# Substitutions in a helical minibinder against a DUF4382 protein

The starting design was a 92-residue helical minibinder, modelled against the strands and adjoining loops of a DUF4382 domain-containing protein from the Bacteroidota/Chlorobiota group.

Target sequence: MSTMQRLLRYAGSGLLALALASCAEETGPETTVVNAKVDGVLFTSQVVTNLHATSSLRFTAVQAATSDTIVIDMPKIQGTGSLVIGGKGGVVAEYRAPGKYFTSIDTLNSVQGSVELSQFDDKGAVGIFTFQAYQNKDANGEIVVVNEGSFSIKF

Starting binder sequence: SEEKIRVLREFIAVFRKAIETEDFAEAMANLAEILQENEDLSFKTLNVVFEVRKVIKKEMKKGTEEGKRIIKEAASEGIAKLEALLEAAKAQ

Predicted starting complex, target first:
Amino acid sequence: MSTMQRLLRYAGSGLLALALASCAEETGPETTVVNAKVDGVLFTSQVVTNLHATSSLRFTAVQAATSDTIVIDMPKIQGTGSLVIGGKGGVVAEYRAPGKYFTSIDTLNSVQGSVELSQFDDKGAVGIFTFQAYQNKDANGEIVVVNEGSFSIKF
Amino acid sequence: SEEKIRVLREFIAVFRKAIETEDFAEAMANLAEILQENEDLSFKTLNVVFEVRKVIKKEMKKGTEEGKRIIKEAASEGIAKLEALLEAAKAQ
């Protein structure tokens, strides 16, 4: 069963993210890449480290040209599907740039984003994400918005 | 689903009230409450809400009449996008 049938259900997912997801489910990711738009600016990384276990994944994606960094920490994965960033699930997202550090953690535990996993197994992880994050854990501080996120990570 | 339709309507109502009353602090509090109470939100819905929320927060700090106009424009654009998502959800 190809990922193309799932992508039609998704309606409105980014074409690039859908193409990456559709290639991965049968054999696992061939290569590792993370893409996003950070406040509307393209972010692309092939310098991705990951720490994974049977039910968890933390990846750190560095855009080599800028050293800008996206981190997503998913400490409790229960198969494919949706994970909430913020809220009660413990998923945390970060965006780092020179001299700046943004985190999805806030004092209200409100939803700050989500991850939709289409694959998570011994071969790799594939999914899409979006989030907002605050500078210095300060809800009154500067915000970054990360949209159109996608990852394909070979283990 | 009925849950996705309900939540879209809640966000739209917050933006409409913000435009009408210009009480942007109340709008921010209402958005946070919806985000705390609902964990199954679509990517497209979150994209719209986060962009409008960022504009509200940025322009509220300035406290200017131009900032109010910018917020109301962003909220109006957000409503249009959320209404499109609402119609798509109803067609499913």

The binder's third helix lay across the strands, setting F43 against target residues I128 to T130 and F50 against target Q112, G113, F131 and Q132. Further along, its K54 formed a salt bridge with target D39. From the second helix, L35 and Q36 met the target loop containing L108, S110 and V111.

All structures and outcomes here came from computational prediction, not measurement. Each trial altered the best design so far, called the template, and was compared with it. Substitutions always refer to the binder.

## Helix 3 along the target's strands

Trial 1 made K57S, and predicted affinity increased. The lysine had hydrogen-bonded to the backbone of target A139 and G141 and leaned on I143, whereas serine only grazed I143. The contacts did not explain the gain, although confining a long, flexible lysine can cost more than its hydrogen bonds return. K57S was carried forward.

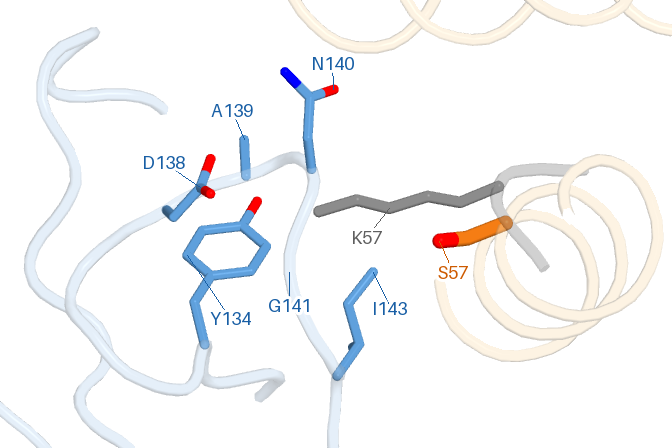
K57S near target A139, G141 and I143, with the old side chain gray, the new one orange and target residues blue. Throughout, dashed lines are the polar contacts of just the one model drawn; the text counts only contacts that most of the models share.

Trial 2 combined N47Y and F50N, and scored far below the template. Binder N47 had hydrogen-bonded to target T130, while F50 had covered the neighbouring strand surface. The variant could not be placed reliably on the target, and neither substitution could be blamed alone.

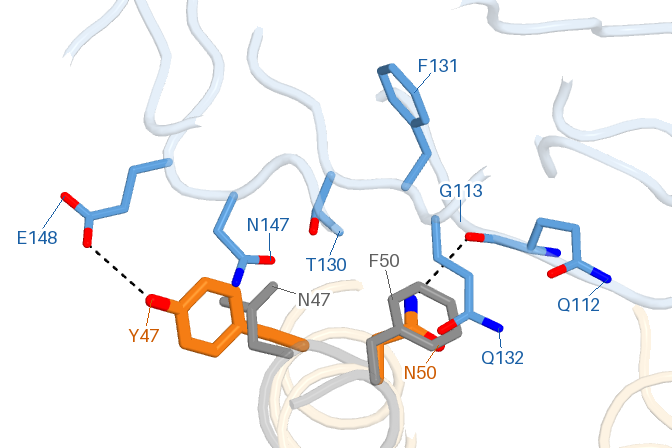
N47Y and F50N with target Q112, G113, T130, F131 and Q132.

In trial 3, K61Y was predicted to be damaging. The lysine had only brushed target loop residues N140 and G141. With tyrosine, the binder's placement became uncertain, leaving no dependable contacts to explain the result, and the template kept K61.

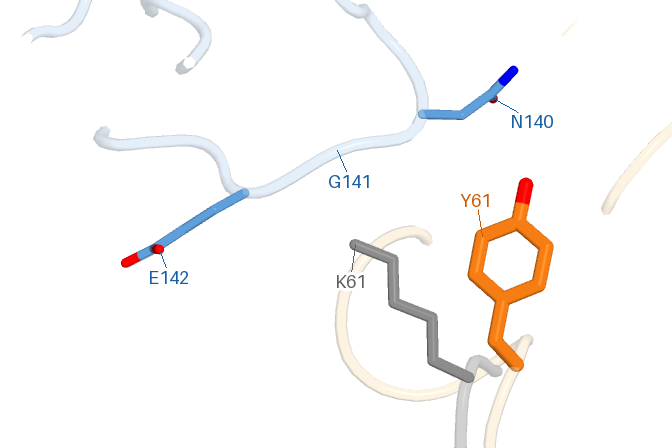
K61Y beside target N140, G141 and E142.

F43M, in trial 4, scored above the template and was adopted. Phenylalanine had rested on target S114, I128, F129 and T130. Methionine kept those contacts and also reached V115 and E116, suggesting that a flexible hydrophobic chain followed the surface of these strands better than a rigid ring.

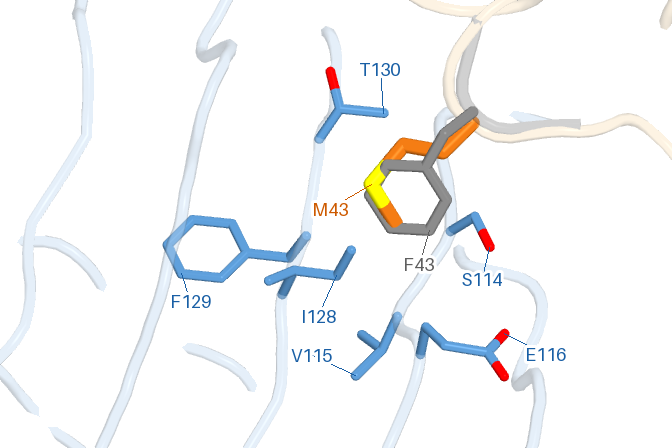
F43M against target S114 to E116 and I128 to T130.

## Helix 2 and the target loop around D106

Trial 5 introduced A32R, and predicted affinity increased greatly. Alanine had scarcely reached target S110. Arginine formed a salt bridge with target D106, hydrogen-bonded to T107 and lay against L108 and A139. Elsewhere, binder R53 gained a hydrogen bond to target Y134 and binder K61 one to the target G141 backbone, while binder Q36 left target S110. Arginine probably suited the site because it could span the gap and bring a positive charge to the aspartate. It joined the template.

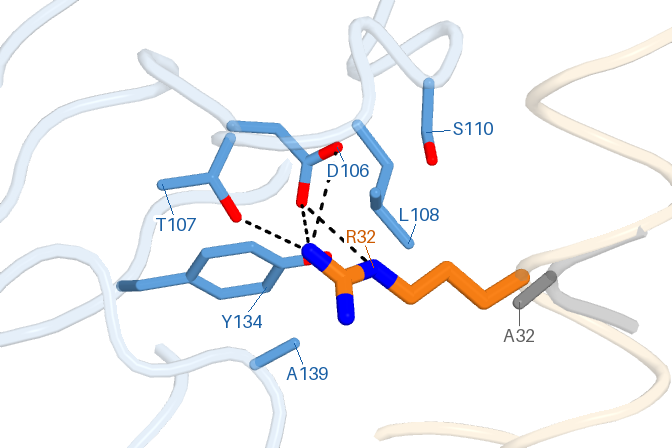
A32R among target D106, T107, L108, S110 and A139.

## The strand-facing surface and the loop before helix 3

N47D was predicted to be advantageous in trial 6, and was kept. Asparagine and aspartate both touched and hydrogen-bonded to target T130. Binder Q36 regained its contact with target S110, and binder E51 lost a hydrogen bond to target N147. A carboxylate may accept a stronger hydrogen bond from threonine than an amide does, but the unchanged local contacts left the reason open.

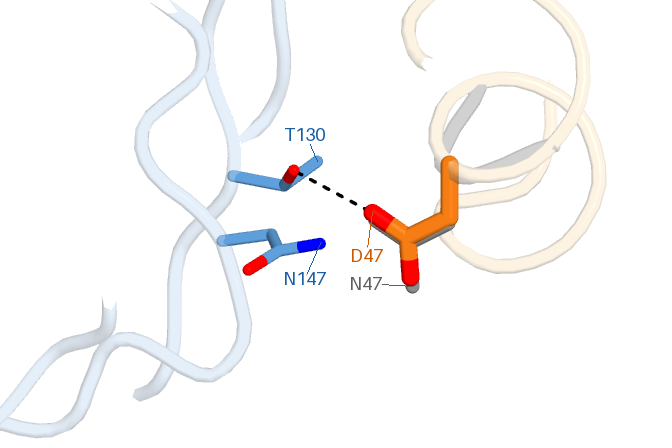
N47D alongside target T130 and N147.

Trial 7 placed D40G in the loop before helix 3, and predicted affinity decreased. Aspartate had made no lasting contact with the target, and glycine only skimmed target V84. The cost may have arisen within the binder, since glycine can loosen a loop. D40 stayed.

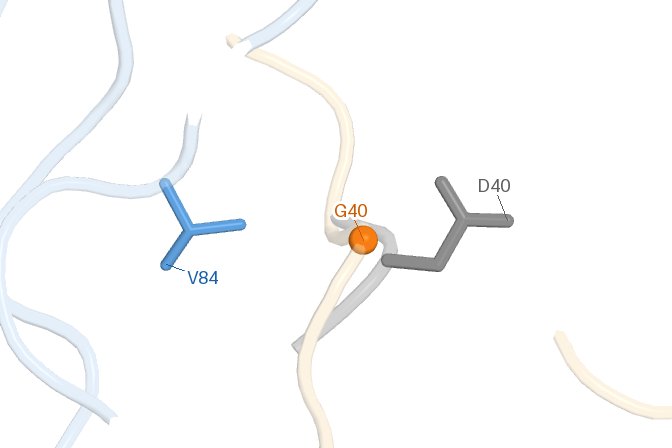
D40G near target V84.

Trial 8 tested F50L, which scored far below the template. The ring had spread over target Q112, G113, F131, Q132 and V145, but leucine retained only Q132. Binder K54 also lost its hydrogen bond to the target I143 backbone, though binder K61 gained one to the backbone of target N140. Hydrophobicity alone seemed insufficient. Target G113 has no side chain, and the surface it left open may have suited a flat ring.

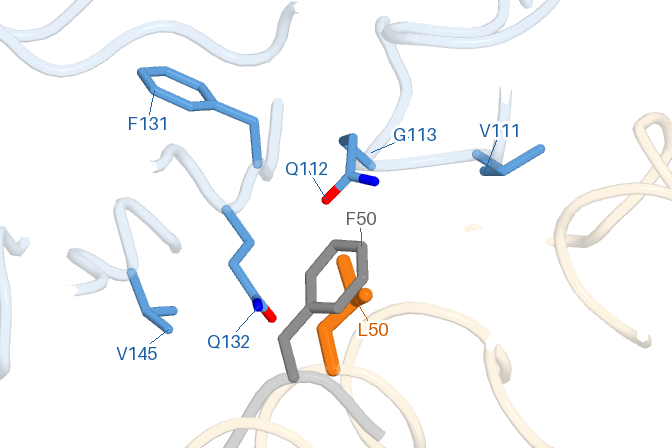
F50L over target Q112, G113, F131, Q132 and V145.

With K54Y in trial 9, predicted affinity decreased. Lysine had paired with target D39, hydrogen-bonded to the I143 backbone and lain along I143 and V145. Tyrosine touched target D39 and V145 but made neither polar interaction, so aromatic packing apparently could not replace the charged amine.

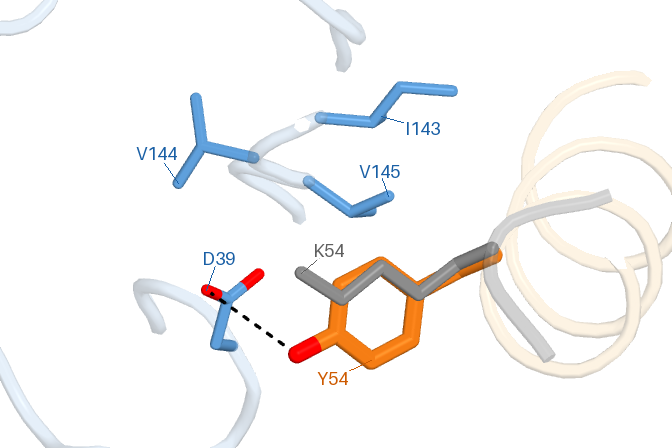
K54Y with target D39, I143 and V145.

Trial 10 paired N38S with F50K and was predicted to be severely damaging. The binder settled in a different position, and its loop residue 38 traded a faint contact with target V111 for one with N147. K50 left the phenylalanine's patch to form a salt bridge with target D39 and a hydrogen bond to the I143 backbone, the partners of binder K54 in the template. Neither substitution was isolated, but the trial showed that attractive new contacts can accompany a much poorer design.

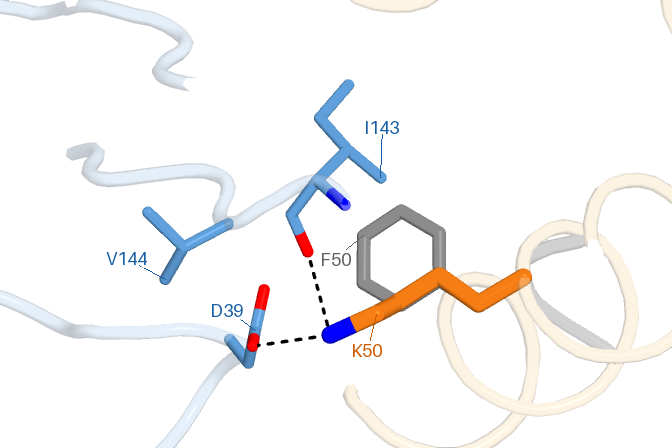
F50K near target D39, I143 and V144, with the old binder superimposed on the new pose.

## Around target V111 and Q112

In trial 11, L35I scored far below the template. Leucine, on helix 2, had nestled against target V111 while their backbones shared a hydrogen bond. Isoleucine kept the packing but lost that bond. Binder L46 gained contact with target T130, but binder R32 lost its salt bridge, Q36 its packing against target L108, and binder E39 its hydrogen bond to the target K88 backbone. Branching next to the main chain may have nudged the helix out of alignment with the target loop.

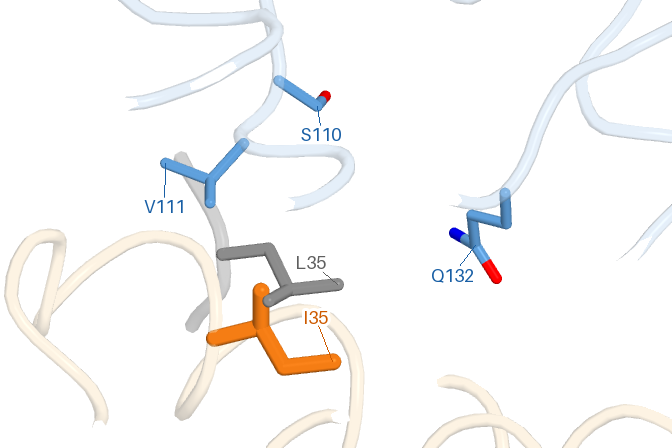
L35I beside target S110, V111 and Q132.

Trial 12 brought F50H and K61D together, and predicted affinity decreased sharply. Histidine still lay against target F131, Q132 and V145, but exchanged packing on Q112 and G113 for a hydrogen bond to the Q112 backbone. Binder D61 lost the lysine's glancing contacts with target N140 to E142, and binder L35 no longer packed against target V111. A smaller, polar ring may have fitted poorly, though its effect could not be separated from that of K61D.

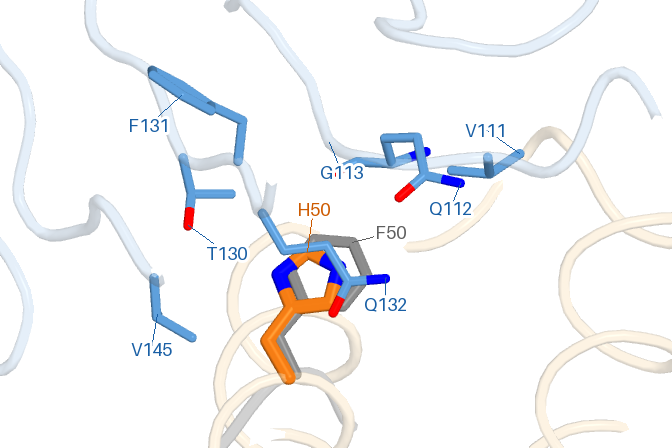
F50H with target Q112, G113, F131, Q132 and V145.

L35F, in trial 13, was predicted to be highly damaging. In a reversal of the isoleucine pattern, phenylalanine kept the backbone hydrogen bond to target V111 but lost the packing. Binder E39 also parted from target K88 and V111. Together, the two variants suggested that leucine's shape let the side chain and backbone engage at once, and L35 remained.

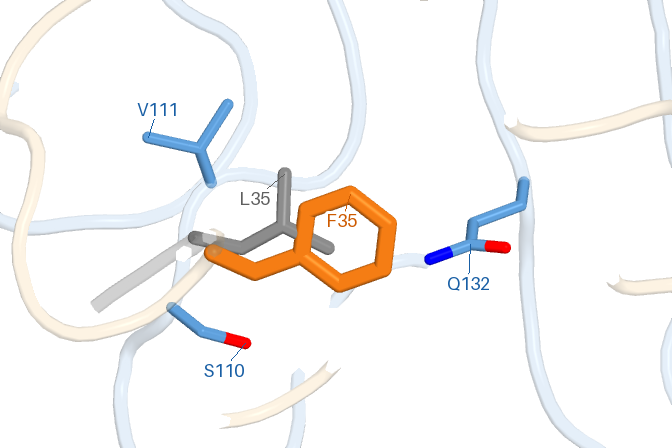
L35F beside target S110, V111 and Q132.

Trial 14 combined Q36R and K44A, and scored above the template. Arginine preserved glutamine's packing against target L108 and S110, though not its hydrogen bond to the L108 backbone. Position 44, on helix 3, had no persistent target contact before or after. Binder R32 gained a backbone hydrogen bond with target S110, and binder S57 now bonded to the target G141 backbone and rested on I143. The gain may have reflected a subtle reseating of the binder. Neither substitution could take sole credit, and both were carried forward.

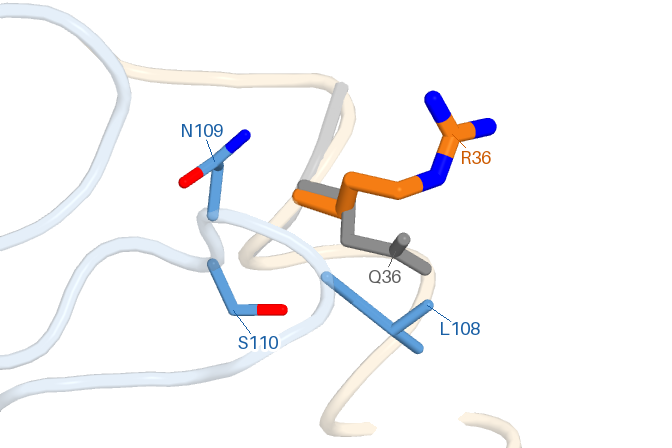
Q36R next to target L108, N109 and S110.

## Helix 1, outside the contact surface

Trial 15 made R9E, which was predicted to be tolerated, scoring about level with the template. Neither side chain engaged the target consistently, which probably explained why reversing the charge mattered so little. The template retained R9.

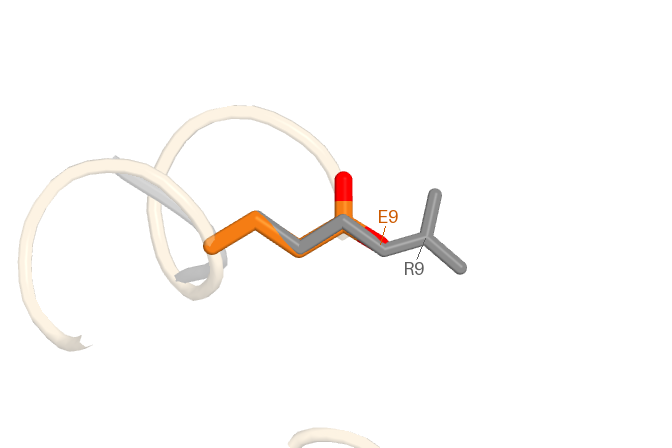
R9E, with no target residue near enough to be drawn.

## The target's D106 loop and G113 patch

R32G, in trial 16, scored below the template. Glycine gave up arginine's salt bridge to target D106, its hydrogen bonds and its packing on L108 and A139, leaving a marginal contact with S110. Binder S57 lost its contacts too, while binder R53 and K61 gained some. The result supported the inference from trial 5 that reaching this loop was valuable.

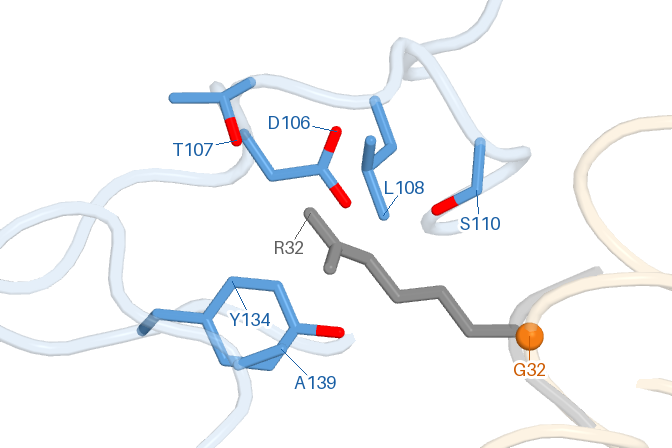
R32G among target D106, T107, L108, S110 and A139.

Trial 17 introduced F50W, and predicted affinity decreased steeply. Tryptophan kept phenylalanine's contacts with target Q112, F131, Q132 and V145 but missed G113. Binder R53 gained packing against target Q132, Y134 and I143, while binder S57 lost its hold on target G141 and I143. The larger ring probably could not sit as closely and shifted the helix, so F50 stayed.

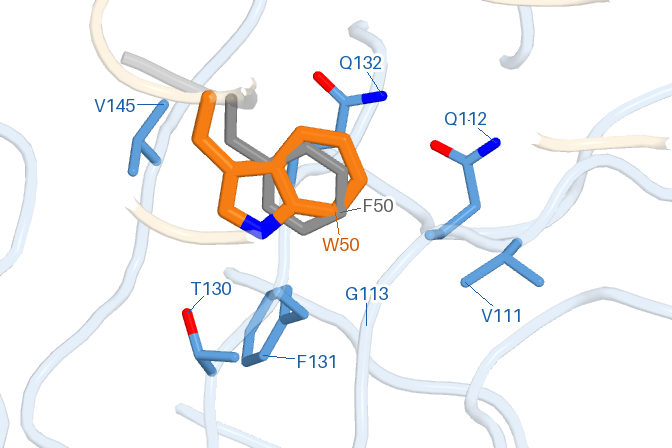
F50W over target Q112, G113, F131, Q132 and V145.

## The whole interface

The best design was the template from trial 14, carrying A32R, Q36R, F43M, K44A, N47D and K57S. It scored far above the starting design, and its interface was predicted with confidence.

Final binder sequence: SEEKIRVLREFIAVFRKAIETEDFAEAMANLREILRENEDLSMATLDVVFEVRKVISKEMKKGTEEGKRIIKEAASEGIAKLEALLEAAKAQ

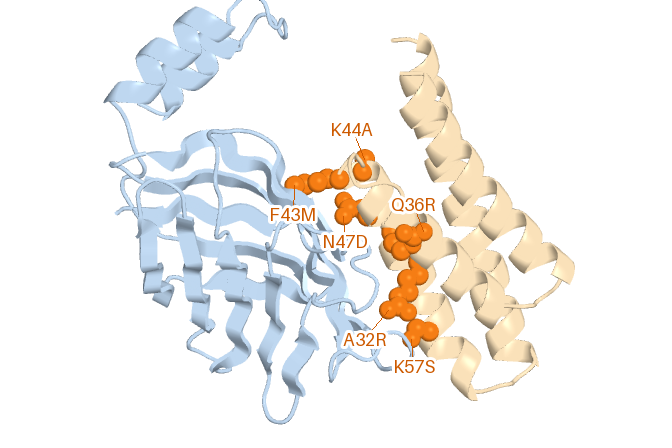
The final complex, with the target pale blue, the binder pale orange and side chains that differ from the start as orange spheres.

The predictions favored a binder anchored by phenylalanine at 50, over target G113 and F131, and leucine at 35, against target V111. Shape appeared to matter at both sites, since even similar hydrophobic replacements were predicted to be very damaging. Around these anchors, they favored long, positive side chains facing aspartates: arginine at 32 for target D106 and lysine at 54 for target D39.

They also preferred flexible methionine at 43 across the strands, aspartate at 47 beside target T130, and a small serine at 57, with R36 and A44 supported only as a pair. The changes to avoid, by the same predictions, were replacing binder F50 or L35, putting glycine at 32 or 40, and putting tyrosine at 54 or 61.